Antibody substitutions at the surface of a bacterial DUF1801 protein

The surface covered by this antibody Fv, on a bacterial DUF1801 domain-containing protein, consisted of strands bearing aromatic and aliphatic side chains, together with neighbouring loops and a few helical residues. Acidic and basic groups lay alongside its hydrophobic patches.

Target sequence: MTETRYGTFAELLADTNLEMRPVATALRELILDVHPEAVEVVRLGDRAATFGVGPKKMSEAHSYVLPYDNWVNLGFFWGANLDDPDSRLEGTGANMRHVKVRTLDEVADPTLRALIQEALAERQAAAGPTNGA

Starting antibody: VH: EVQLVQSGAEVKKPGSSVKVSCKASGYTFDDYSISWVRQAPGQGLEWMGEIQPGFGDTYYAQKFQGRVTITADESTSTAYMELSSLRSEDTAVYYCARGPSYVNSPFEYWGQGTLVTVSS VL: NFMLTQPHSVSESPGKTVTISCTRSSGSIGDDAVQWYQQRPGSAPTTVIYRDYRRASGVPDRFSGSIDSSSNSASLTISGLKTEDEADYYCQSSDSSISVRVFGGGTKLTVL

Numbering is sequential along each chain, without an antibody numbering scheme, and residues with no heavy-chain or light-chain label belong to the target. Initially, heavy-chain Y102 lay against D46, Y64, L66 and F77, and heavy-chain F55 against M58, F77, W78, N95 and M96. Light-chain Y50, R51 and R54 gathered around R47.

Each design was made from, and compared with, the best design so far, termed the baseline. All structures, and all gains, losses and neutral effects, were estimated by computation rather than measured.

1. Substitution of R to E at light-chain position 54 was predicted to leave binding about the same, and was not retained. The arginine had formed salt bridges with D15 and D69 while lying near the like-charged R47. Glutamate paired with R47 but lay near D69, so either charge apparently met both attraction and repulsion.

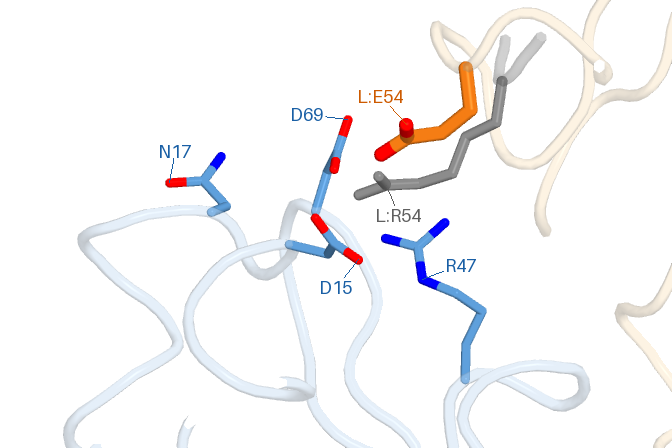
Light-chain R to E at position 54, with the old side chain in gray, the new in orange and target D15, R47 and D69 in blue. Only one of the repeated predictions is pictured each time, with dashes for its possible hydrogen bonds; a bond that most other predictions lack is treated as absent in the text.

2. Combining Y to H at heavy-chain position 59 with R to Y at light-chain position 51 produced no clear change in predicted binding, and the baseline stood. The histidine formed a hydrogen bond to the G93 backbone. The new tyrosine removed a like charge beside R47 and reached L66, but gave up a hydrogen bond to the P67 backbone.

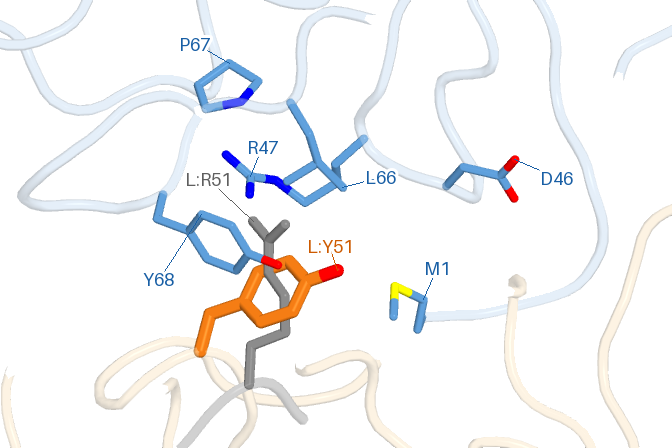
Light-chain R to Y at position 51, beside target R47, L66, P67 and Y68.

3. The design with A to V at light-chain position 33 and R to F at light-chain position 51 was expected to be a stronger binder, and became the baseline. Valine reached Y68 and W71, where alanine had made no consistent contact. Phenylalanine stayed against R47 and Y68 without carrying a positive charge. Better nonpolar coverage was a plausible cause, although this comparison did not separate the substitutions.

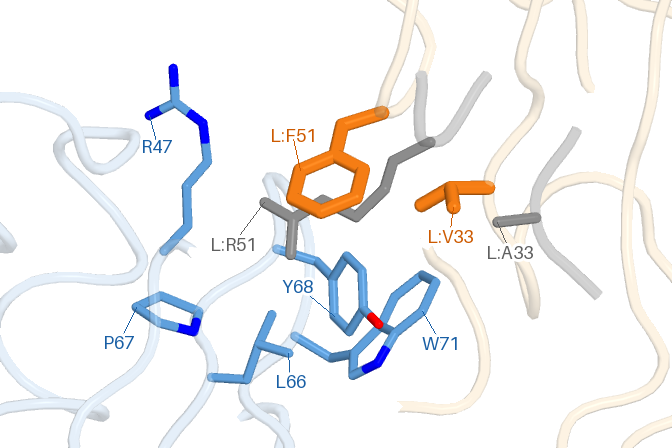
Light-chain A to V at position 33 and R to F at position 51, with target R47, Y68 and W71.

4. Together, Y to H at heavy-chain position 102 and D to P at light-chain position 31 were predicted to weaken binding greatly, and were discarded. The tyrosine had contacted D46, A48, Y64, L66 and F77, while the aspartate had bonded to K100 through its backbone and paired with R102. The new complex could not be modelled reliably, so what replaced these contacts was unknown.

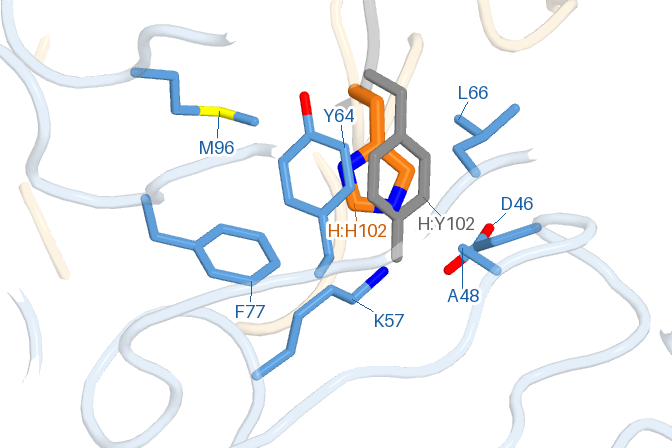
Heavy-chain Y to H at position 102, among target D46, Y64, L66 and F77.

5. A weaker binder was expected from Y to W at heavy-chain position 32 with F to P at light-chain position 51, and neither was kept. Tryptophan exchanged contact with E3 for T4 and D46, and heavy-chain R98 lost its salt bridge to E3. Proline only grazed R47 and Y68, which phenylalanine had covered. Either substitution could have been responsible.

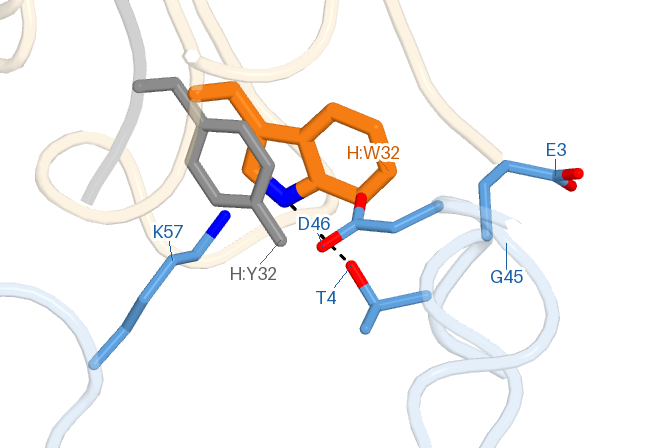
Heavy-chain Y to W at position 32, near target E3, T4 and D46.

6. Substitution of S to V at heavy-chain position 101 and G to R at light-chain position 30 was predicted to strengthen binding, and both entered the baseline. Valine kept contact with M58 and added M96, a suitable environment for a nonpolar side chain, whereas arginine only brushed N70 and W71. Hydrogen bonds also appeared from heavy-chain D31 to the M58 backbone and from the heavy-chain P100 backbone to K57. The contacts pointed toward valine, but it was not tested alone.

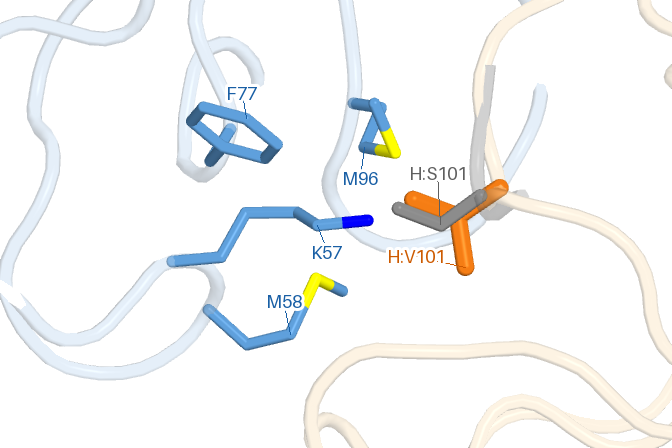
Heavy-chain S to V at position 101, with target K57, M58, F77 and M96.

7. Reverting F to R at light-chain position 51 had a neutral predicted effect, so phenylalanine stayed. Arginine regained its hydrogen bond to the P67 backbone, along with its like-charge approach to R47. This tolerance suggested that light-chain V33 had contributed more to the gain in design 3.

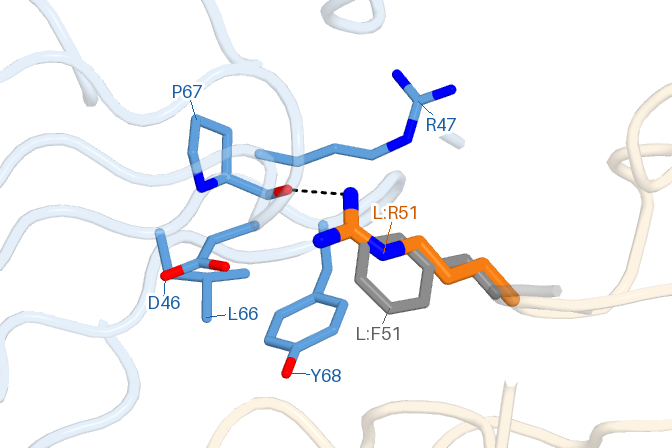
Light-chain F to R at position 51, alongside target R47, P67 and Y68.

8. Predicted binding was essentially unchanged by Y to A at heavy-chain position 109, which was not adopted. A hydrogen bond to the T2 backbone disappeared without replacement, implying that this contact near the target's amino terminus mattered little.

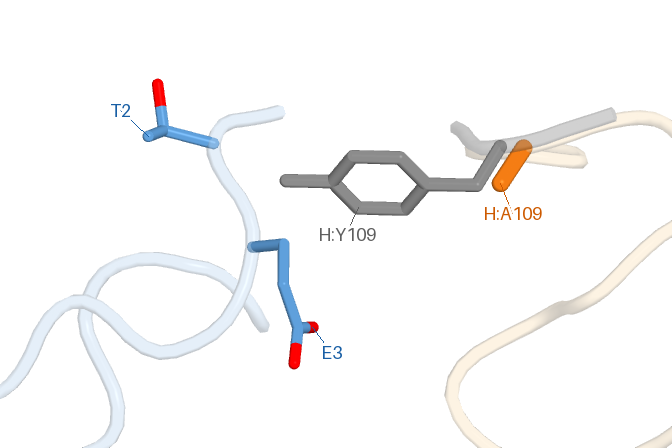
Heavy-chain Y to A at position 109, near target T2 and E3.

9. Substitution of Y to A at heavy-chain position 102 was predicted to weaken binding, and tyrosine was retained. Its ring had extended from CDR-H3 across the strand residues A48, Y64 and L66 and the adjacent F77, with a hydrogen bond to D46. Alanine scarcely reached L66 and Y68. Contacts gained elsewhere, at G91, T92 and A94, apparently could not compensate for uncovering this largely hydrophobic patch.

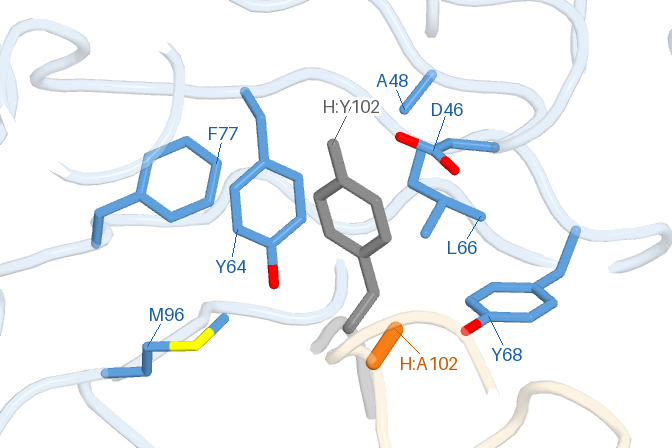
Heavy-chain Y to A at position 102, among target A48, Y64, L66 and F77.

10. With D to W at heavy-chain position 31 and R to D at light-chain position 54, the design was expected to be a much weaker binder and was set aside. The original residues had held K57 and M58, and D15, R47 and D69, respectively. Neither replacement kept a stable contact, and the antibody shifted on the target. Losing both attachments may have caused the movement, but their shares were unresolved.

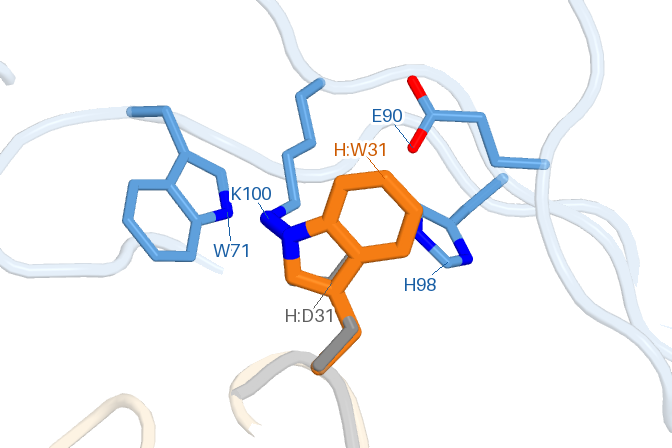
Heavy-chain D to W at position 31, with the old binder superimposed on the new pose and target W71, E90, H98 and K100 drawn.

11. The design carrying S to Y at heavy-chain position 105 was expected to bind about as well as the baseline, which remained in place. Serine had only skirted L66, whereas tyrosine contacted M1 and D46 and bonded to the G45 backbone. Losses elsewhere, including the hydrogen bond between heavy-chain Y102 and D46, may have offset these additions.

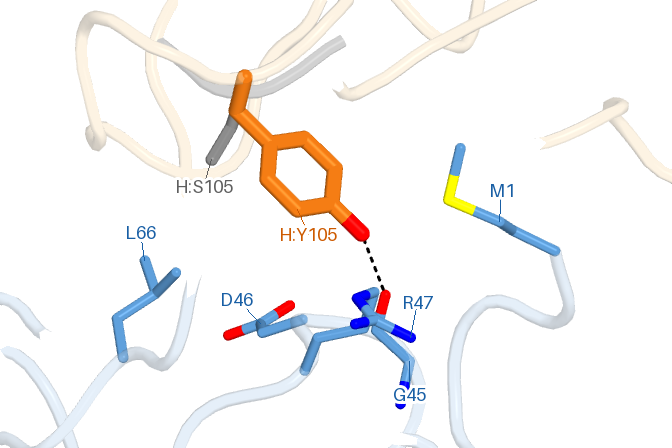
Heavy-chain S to Y at position 105, beside target M1, G45 and D46.

12. Binding was predicted to weaken greatly with Y to N at heavy-chain position 102 and S to L at light-chain position 99, so both were dropped. Asparagine formed a hydrogen bond to Y68 but did not reproduce the ring's broad packing. Leucine, like serine, had only marginal contact near G93. In view of design 9, removal of the tyrosine probably contributed.

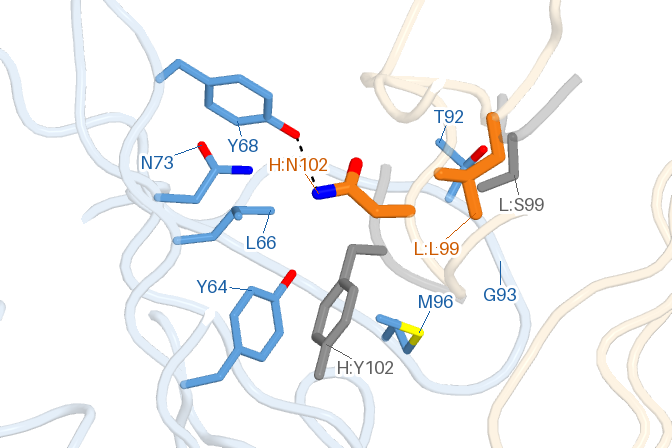
Heavy-chain Y to N at position 102 and light-chain S to L at position 99, with target L66, Y68, T92 and G93.

13. Introducing Y to D at heavy-chain position 32 and S to D at heavy-chain position 105 left predicted binding similar and the baseline unaltered. The first aspartate replaced glancing contacts with a salt bridge to K57, perhaps balanced by repulsion from D46. The second, like the serine before it, hardly engaged the target.

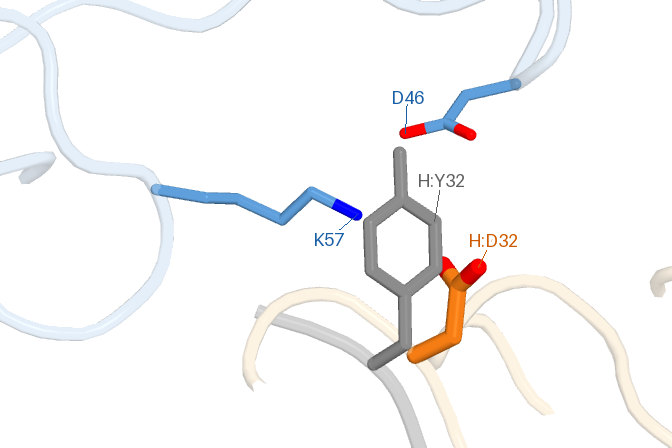
Heavy-chain Y to D at position 32, near target D46 and K57.

14. Pairing Y to N at heavy-chain position 102 with F to M at light-chain position 51 was expected to give a far weaker binder, and the pair was not carried forward. Asparagine touched L66 and bonded to Y68, but lacked the contacts with A48, Y64 and F77. Methionine preserved contact with R47 and Y68, though not L66. The resemblance to design 12 again implicated the missing tyrosine, without excluding a cost from methionine.

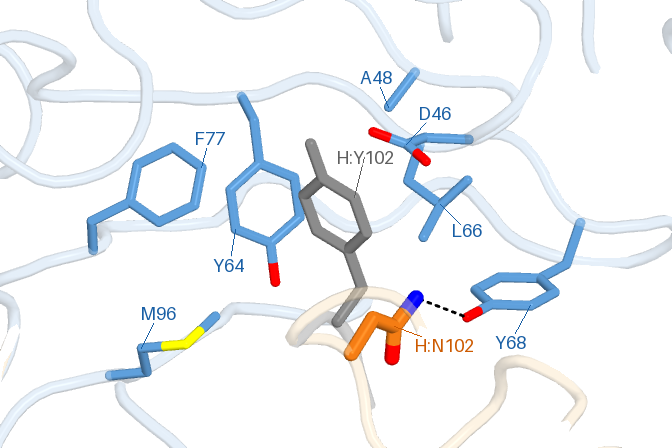
Heavy-chain Y to N at position 102, among target Y64, L66, Y68 and F77.

15. No appreciable change in binding was predicted for S to L at heavy-chain position 105 with Y to E at light-chain position 50, and the baseline was kept. Leucine settled against D46. Glutamate, at a framework position, lost the tyrosine's hydrogen bond and packing with R47 and formed no salt bridge despite its complementary charge.

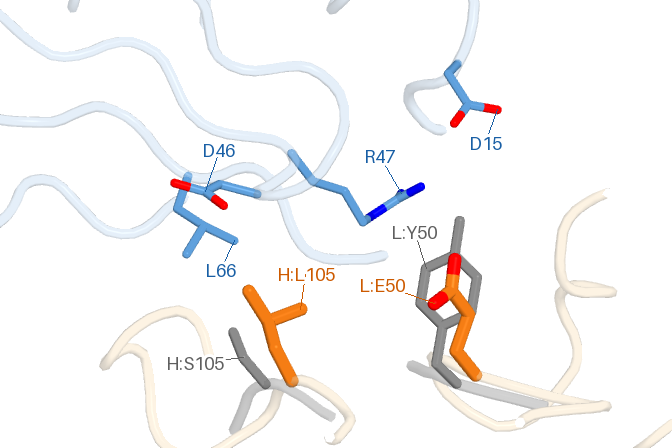
Heavy-chain S to L at position 105 and light-chain Y to E at position 50, with target D46, R47 and L66.

16. Substitution of I to L at light-chain position 98 was predicted to be neutral and was not retained. Both isomers made only slight contact with T92, consistent with little dependence on their branching.

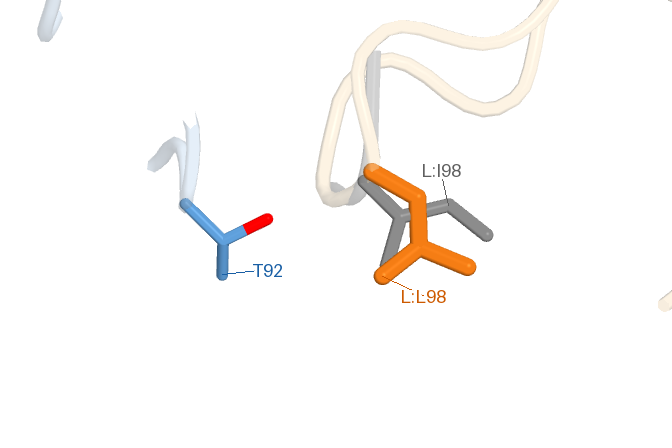
Light-chain I to L at position 98, next to target T92.

17. Substitution of F to L at heavy-chain position 55 was predicted to strengthen binding greatly, and this design became the baseline. Leucine preserved the CDR-H2 contacts with M58, F77, W78 and M96, and its backbone formed a hydrogen bond to N95. Heavy-chain D57 gained contact with G93 and a bond to the M96 backbone, while light-chain S97 made a backbone-to-backbone bond with G91. The smaller hydrophobic side chain may have let the antibody fit more closely against this target loop.

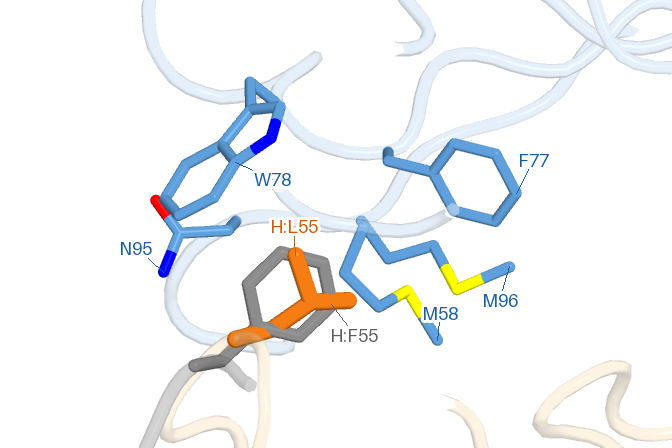
Heavy-chain F to L at position 55, among target M58, F77, W78, N95 and M96.

Design 17 was the best overall and was expected to be a much stronger binder than the starting antibody, with a confidently modelled interface. It carried heavy-chain L55 and V101 and light-chain R30, V33 and F51.

Final antibody: VH: EVQLVQSGAEVKKPGSSVKVSCKASGYTFDDYSISWVRQAPGQGLEWMGEIQPGLGDTYYAQKFQGRVTITADESTSTAYMELSSLRSEDTAVYYCARGPVYVNSPFEYWGQGTLVTVSS VL: NFMLTQPHSVSESPGKTVTISCTRSSGSIRDDVVQWYQQRPGSAPTTVIYFDYRRASGVPDRFSGSIDSSSNSASLTISGLKTEDEADYYCQSSDSSISVRVFGGGTKLTVL

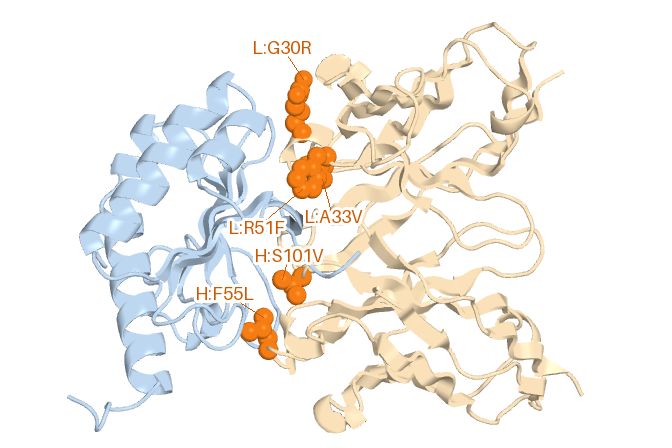
The whole final complex, with the target in pale blue, the binder in pale orange and side chains differing from the start as orange spheres.

The predictions favored an interface built on well-fitted hydrophobic side chains. They called for tyrosine at heavy-chain position 102 to cover A48, Y64, L66 and F77. Its packing seemed more important than its hydrogen bond to D46, which was absent from the final complex. At heavy-chain position 55, leucine was strongly preferred to phenylalanine. Valines at heavy-chain position 101, against M58 and M96, and light-chain position 33, against Y68 and W71, were also favored, although each arrived with a second substitution.

Around these positions, the favored design kept polar attachments from heavy-chain D31 to K57, heavy-chain D57 to N95, light-chain D31 to R102, and light-chain R54 to D15 and D69. Light-chain position 54 also tolerated glutamate, and light-chain position 51 accepted phenylalanine or arginine, while added contacts near the target's amino terminus brought no clear benefit. The predictions argued against smaller residues at heavy-chain position 102. On the less certain evidence of paired substitutions, they also discouraged proline at light-chain positions 31 and 51, tryptophan at heavy-chain positions 31 and 32, and aspartate at light-chain position 54.